# Minibinder swaps against a DUF1905 protein

The target is a DUF1905 domain-containing protein from Bacteroidota.

Target sequence: MYEFSAKVWQHTTPGGWYFVTLPQDMSKEIKLYFGKQEEGWGRMKVTALIDNYKWSSAIWFDSKSETYVLPVKAEVRKKFNIDANSEINIKLWV

Starting binder: GYKKVAKGMLEVIKSSLPDVFENISEEELFKKIEKIFEKAYANPNYKNDDIIAELAKLIKKYSGFSYDELYDEMEDALISVQFKLANQ

Computed backbone of the complex, before any changes:
């Protein structure tokens, strides 16, 4: 189980997805211990939790920053009134 | 363009949902996916949610998974493809 706080950011490319970035030291540990679980297009399935709301999600590794990113999908954003620059506390299970 | 995204989607579907191809060829499925993205790129009001819904409806015709499961799979696939293309 991993726990972190992060600021939500929005990708400027097509799609405009909202993400949080996992801390780099945490990301490197996840990559080391669980990297073989990454699917062919880089998806690593996770369970995420904000407050008491748990959902199935995924993380993707950005090799340039050596961090994982977690999408904050519209359903979650609506539930918690999350927008860009919101700070959220997240628990993850790989 | 939309052809690269459509091809990426086909490749993710081949990897994650191979049983779909028991009932449709890769070429035929690619054409259907390509039409969805062609429509989306032609209409700025056609959002990711619309694309994901159309993809899930399409794949539902060839899969035993529920629409909700397919919606989640198509959303993750679209994120994967768009994230990878944006980082090139």
């Amino acid at each position: 189980m991993y726990e972190f706080s992060a600021k939500v950011w929005q990708h400027t490319t097509p799609g405009g997805w909202y993400f949080v970035t996992l801390p780099q030291d945490m990301s490197k540990e996840i990559k080391l211990y669980f990297g073989k679980q990454e699917e062919g297009w880089g998806r690593m399935k996770v369970t995420a939790l904000i407050d008491n709301y748990k959902w199935s999600s995924a993380i993707w590794f950005d090799s340039k920053s050596e961090t994982y990113v977690l999408p904050v999908k519209a359903e979650v954003r609506k539930k918690f009134n999350i927008d860009a620059n919101s700070e959220i506390n997240i628990k993850l299970w790989v | 363009g939309y052809k690269k995204v459509a091809k990426g989607m086909l490749e993710v579907i081949k990897s994650s949902l191979p049983d779909v191809f028991e009932n449709i060829s890769e070429e035929e499925l690619f054409k259907k996916i390509e039409k969805i993205f062609e429509k989306a790129y032609a209409n700025p009001n056609y959002k990711n949610d619309d694309i994901i819904a159309e993809l899930a409806k399409l794949i539902k015709k060839y899969s035993g998974f529920s629409y909700d499961e397919l919606y989640d799979e198509m959303e993750d696939a679209l994120i994967s493809v768009q994230f990878k293309l944006a980082n090139q």

Every structure and outcome here is a computer prediction, and none comes from a laboratory measurement.

## F83Y

The binder's Phe83, in helix 5, rests against target Trp60 and Val69. Does F83Y gain or lose predicted affinity relative to the incumbent, the best design so far?

It does neither, so the starting design stays. Tyr83 also reaches target His11 and Phe19 and hydrogen-bonds to Asp62, but salt bridges to target Arg43 and Lys73 disappear elsewhere. Gains and losses may cancel.

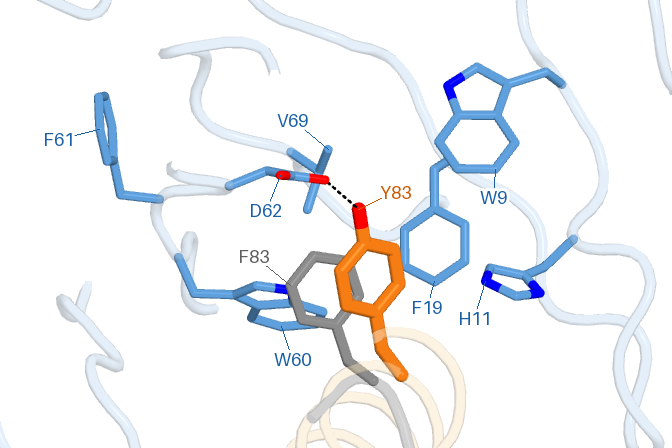
F83Y near target His11, Phe19, Trp60, Asp62 and Val69, with the old side chain gray, the new one orange and the target's residues blue. The close-ups each come from a single predicted structure, whose polar contacts are dashed; the discussion ignores those that don't recur across predictions.

## Q82E

The binder's Gln82 only grazes target Pro14, Gly15 and Trp17. What does Q82E do to predicted binding?

It impairs it, and the swap is dropped. Glu82 hydrogen-bonds to target Trp17 and the Gly15 backbone, yet the binder's Glu75 and Asp76 each give up a salt bridge. Another negative charge may be unwelcome on this already acidic helix.

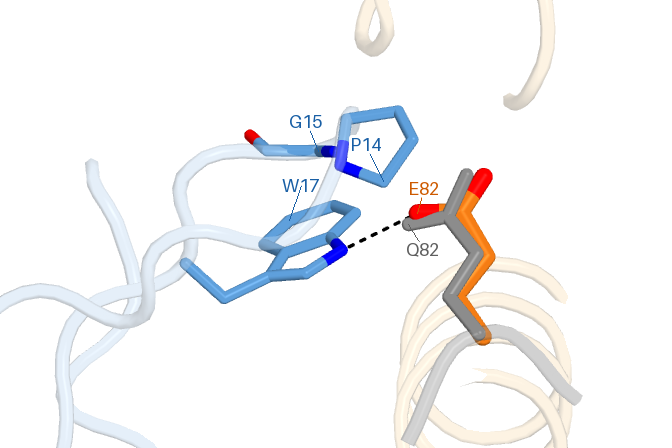
Q82E beside target Pro14, Gly15 and Trp17.

## S80N

The binder's Ser80 touches and hydrogen-bonds to target Trp60. If built, would S80N be expected to outbind the incumbent?

Most likely, yes, and it becomes the incumbent. Asn80 keeps that bond and also reaches target Trp41, as do the binder's Ser15 and Ser16. The longer amide probably spans the space between the tryptophans while remaining able to hydrogen-bond.

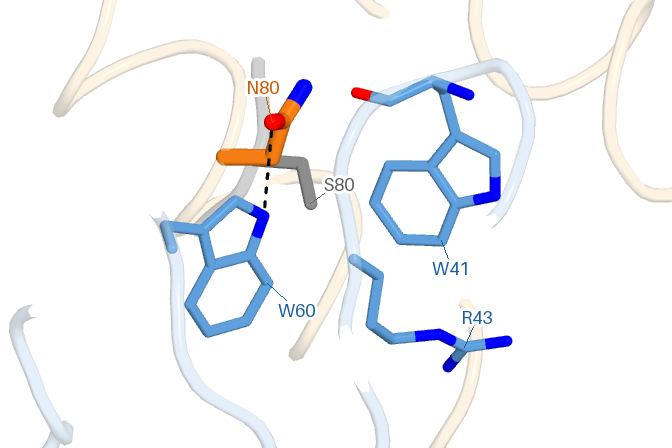
S80N with target Trp41, Arg43 and Trp60.

## A77M + I79A + F83Y

On the binder, Ala77 brushes target Trp41, Ile79 lies against Trp17, Phe19, Trp60 and Pro71, and Phe83 now meets Phe19, Trp60, Asp62 and Val69. How does this candidate compare with the incumbent?

It is predicted to bind more tightly, and all three swaps carry forward. Met77 leans on target Arg43, Ala79 retains only Trp17, and Tyr83 adds Trp9, His11 and a hydrogen bond to Asp62. Shrinking position 79 may let the helix settle differently. No swap can take sole credit, and F83Y alone was neutral earlier.

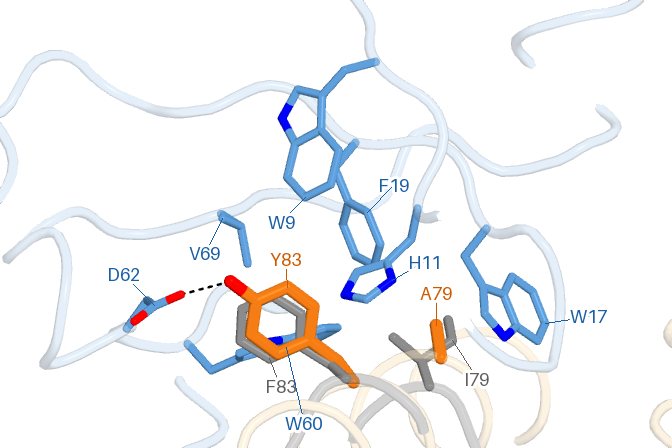
F83Y and I79A among target Trp9, His11, Trp17, Phe19, Trp60 and Asp62.

## M77Q + L78K

The binder's Met77 contacts target Arg43, and its Leu78 contacts Trp17. Does M77Q + L78K strengthen, weaken or preserve predicted binding?

It weakens it greatly, and the incumbent stands. The candidate has no reliably modelled placement, so its contacts cannot be read. Replacing two hydrophobic side chains with polar ones plausibly removes useful packing.

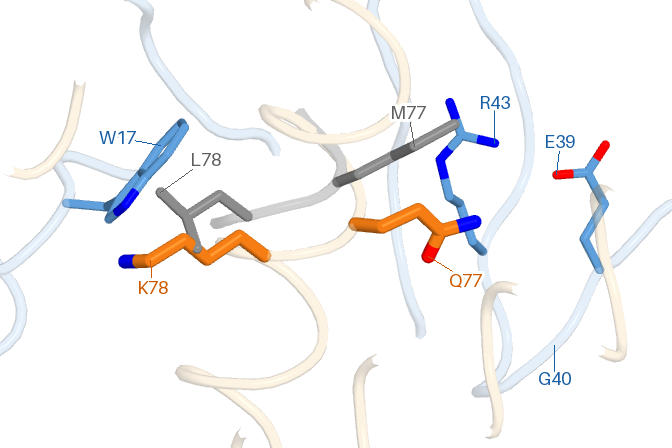
M77Q and L78K near target Trp17, Glu39, Gly40 and Arg43.

## D76Y + A79L + Y83W

The binder's Asp76 hydrogen-bonds to target Ser57 and pairs with Lys73. Its Ala79 touches target Trp17, and its Tyr83 sits among aromatic rings, bonded to Asp62. Is affinity predicted to rise or fall with these swaps?

It falls steeply in the prediction, and none is kept. Tyr76 lies along target Ser56 to Ala58 without the salt bridge, Leu79 extends to Trp60 and Pro71, and Trp83 lacks the Asp62 bond. Extra bulk apparently cannot replace those polar links, though the blame cannot be divided.

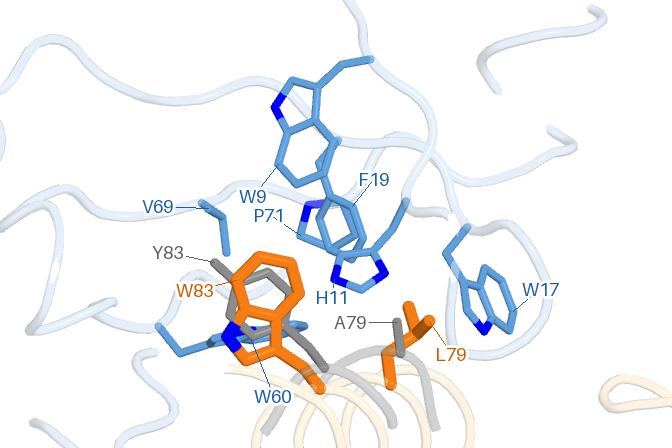
Y83W and A79L among target Trp9, His11, Trp17, Phe19, Trp60 and Pro71.

## N48D + Y83H

The binder's Asn48, in helix 4, bonds to the target's Gly15 backbone and touches Trp17, while Tyr83 occupies its aromatic site. What is the modelled effect of N48D + Y83H?

Predicted binding suffers, so both are discarded. Asp48, lacking an amide to donate a hydrogen bond, hardly meets the target. His83 bonds to target Trp60 but no longer reaches Trp9, Asp62 or Val69. Either loss could be responsible.

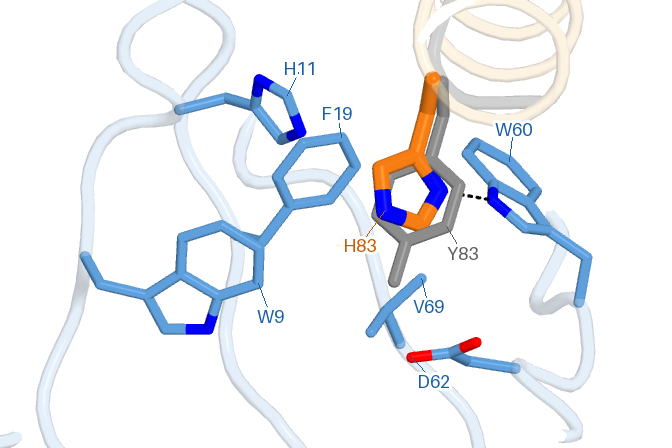
Y83H with target Trp9, His11, Phe19, Trp60, Asp62 and Val69.

## V12Y

The binder's Val12, in helix 1, sits against target Trp41 and Arg43. Would V12Y be expected to beat the incumbent?

Probably not; it would fall far short and is set aside. Tyr12 touches the same residues, but the binder's Ser15 loses its bond to the target's Gly40 backbone, and Asn80 loses touch with Arg43. The large ring likely crowds this loop.

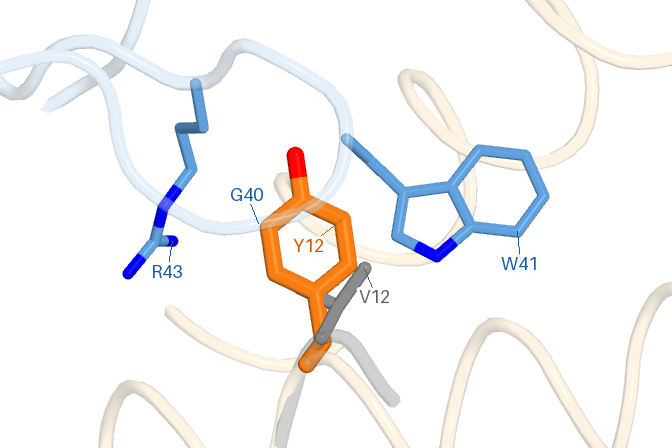
V12Y beside target Gly40, Trp41 and Arg43.

## S15D + L85K

The binder's Ser15 hydrogen-bonds to the target's Gly40 backbone, and its Leu85 rests on Trp41. How does S15D + L85K bind by comparison?

It is modelled as binding more weakly, and the incumbent remains. Asp15 keeps the backbone bond but lies close to target Glu39, while Lys85 still touches Trp41. Repulsion between the acids is a likely cause, though Lys85 may contribute.

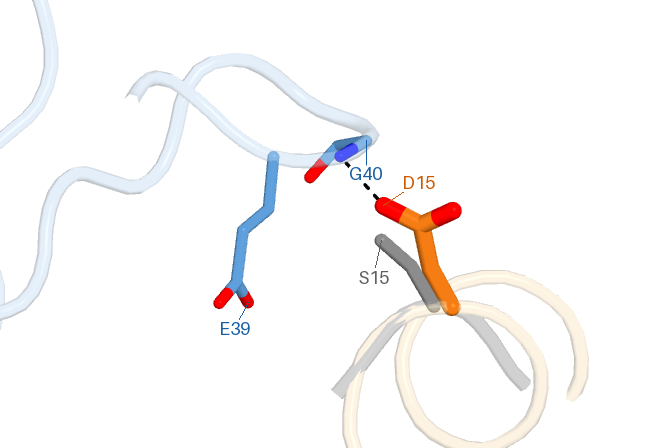
S15D next to target Glu39 and Gly40.

## S16Q

The binder's Ser16 hydrogen-bonds to target Glu39 and Arg43. Is S16Q estimated to strengthen, weaken or preserve binding?

It preserves it, by this estimate, and Ser16 stays. Gln16 holds only Glu39, while the salt bridge to target Lys73 passes from the binder's Asp76 to Asp72. These polar links seem able to rearrange at little cost.

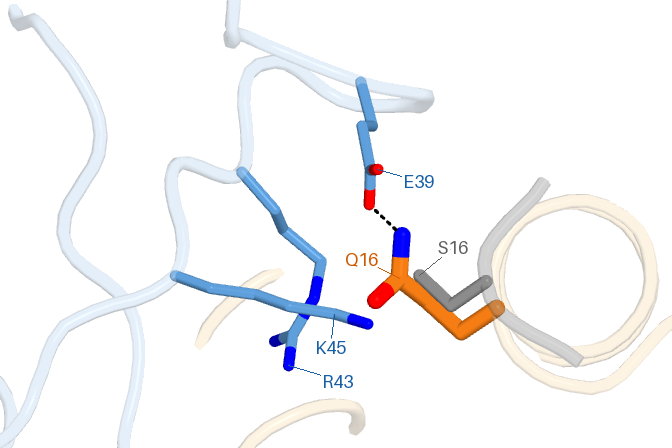
S16Q near target Glu39, Arg43 and Lys45.

## V12S + I59A

The binder's Val12 touches target Trp41 and Arg43, whereas Ile59, in helix 4, has no lasting target contact. Does V12S + I59A gain or lose predicted affinity?

It gains, and this candidate becomes the incumbent. Ser12 hydrogen-bonds to target Arg43, and the binder's Asn80 now bonds to Arg43 and touches Trp41. A small polar residue plausibly suits this loop, consistent with the V12Y result. Ala59 remains out of contact, but an indirect contribution is possible.

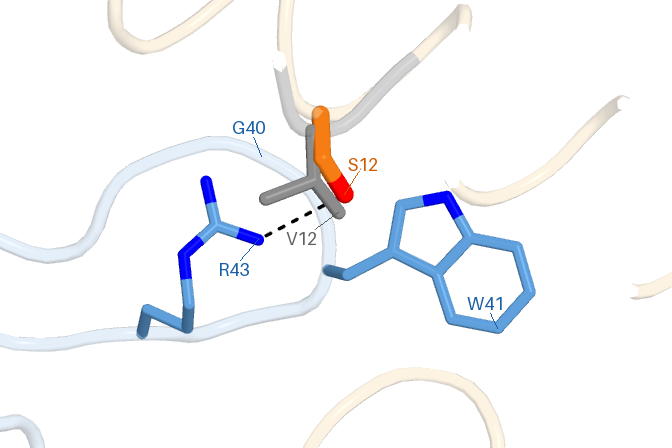
V12S beside target Gly40, Trp41 and Arg43.

## K84A + L85F

The binder's Lys84 lies against target Trp41 and Trp60 and bonds to the Phe61 backbone, while Leu85 touches Trp41. What does K84A + L85F do to computed binding?

It impairs it severely, and neither swap is kept. Both new residues still meet the tryptophans, but Ala84 cannot make the Phe61 bond. Helix 1 also loses hydrogen bonds to target Gly40, Trp41 and Arg43, suggesting that one or both swaps disturb the fit around that loop.

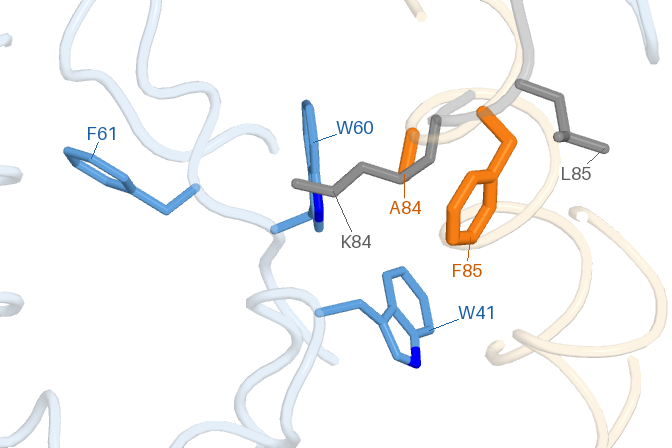
K84A and L85F with target Trp41, Trp60 and Phe61.

## L10F

The binder's Leu10, in helix 1, makes no steady contact with the target. Would L10F be expected to outbind the incumbent?

Probably not; they would be even, so Leu10 stays. Phe10 is also out of contact, which likely explains the tie.

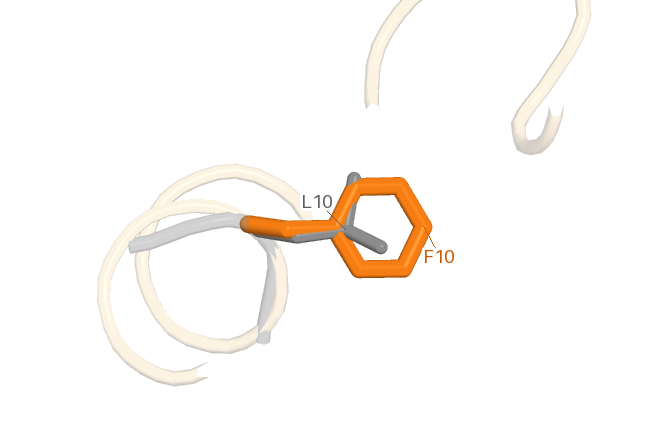
L10F, with no target residue near enough to draw.

## E27K + Q82N

The binder's Glu27, in helix 3, has no stable target partner, and its Gln82 hydrogen-bonds to target Trp17. How does E27K + Q82N compare?

It is predicted to bind about as well as the incumbent, which is retained. Lys27 finds no partner either, and Asn82 keeps the Trp17 bond while resting against the ring. The shorter neutral amide seems an adequate substitute.

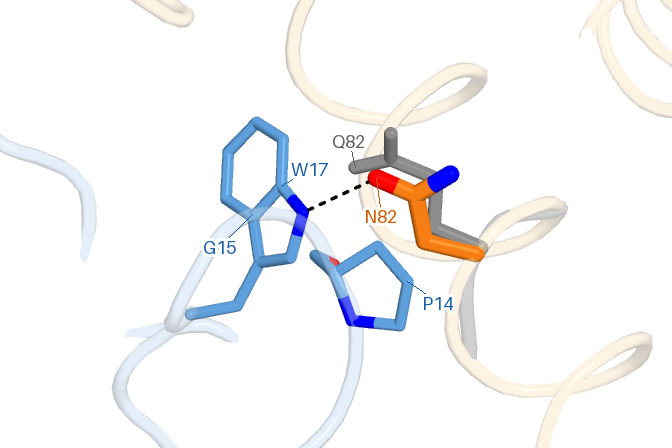
Q82N near target Pro14, Gly15 and Trp17.

## S12I + E75Y + V81I

On the binder, Ser12 bonds to target Arg43, Glu75 lies against Trp17 and Lys73, and Val81 touches Trp41. Do these swaps strengthen, weaken or preserve predicted binding?

They weaken it sharply, by this estimate, and are dropped. Tyr75 and Ile81 keep their predecessors' partners, while Ile12 trades its hydrogen bond for packing against target Trp41 and Arg43. Bonds to the target's Gly15 and Gly40 backbones vanish. Crowding at position 12 would echo V12Y, but all three side chains grow.

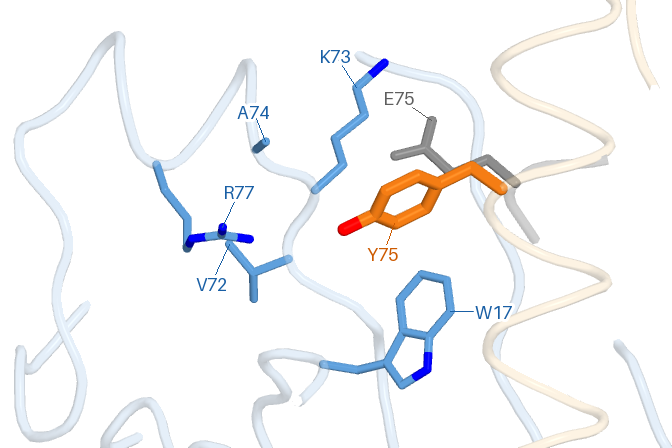
E75Y near target Trp17, Lys73, Ala74 and Arg77.

## E54D + Q82N

The binder's Glu54, in helix 4, makes no persistent target contact, and its Gln82 bonds to target Trp17. Does E54D + Q82N gain or lose predicted affinity?

There is neither gain nor loss, and the incumbent stays. Asp54 remains out of contact, and Asn82 touches target Trp17 without a hydrogen bond, suggesting that this bond is dispensable.

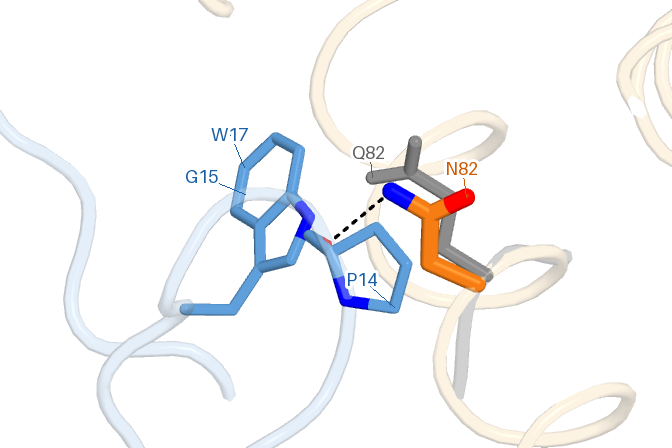
Q82N beside target Pro14, Gly15 and Trp17.

## The overall best design

The best design carries V12S + I59A + A77M + I79A + S80N + F83Y. It is predicted to bind far better than the start, with a confidently modelled interface.

Final binder: GYKKVAKGMLESIKSSLPDVFENISEEELFKKIEKIFEKAYANPNYKNDDIIAELAKLAKKYSGFSYDELYDEMEDMLANVQYKLANQ

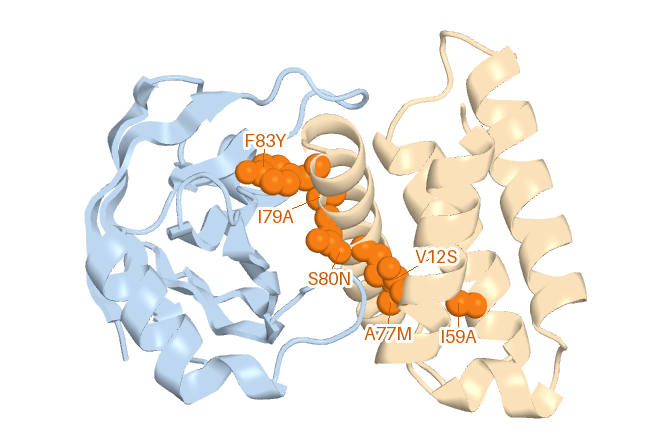
The whole final complex, with the target pale blue, the binder pale orange and side chains that differ from the start as orange spheres.

## What this target wants

The predictions favor a binder whose helix 5 covers the target's Trp17, Trp41 and Trp60. On that helix, they favor Asn80 between target Trp41, Arg43 and Trp60, and tyrosine or phenylalanine at 83, where tyrosine can bond to target Asp62. Evidence from combined swaps supports hydrophobic residues at 77 and 78, a small one at 79, Asp76 paired with target Lys73, and Lys84 reaching the target's Phe61 backbone. Position 82 accepts either neutral amide.

Elsewhere on the binder, they favor small polar residues at 12 and 15 facing the target's Glu39 to Arg43 loop, a polar residue at 16, and Asn48 bonded to the target's Gly15 backbone.

They disfavor bulk at binder position 12 and an acid at 82, and, less certainly, acids at 15 and 48. Larger side chains that add packing while displacing hydrogen bonds or salt bridges generally fare poorly in these predictions.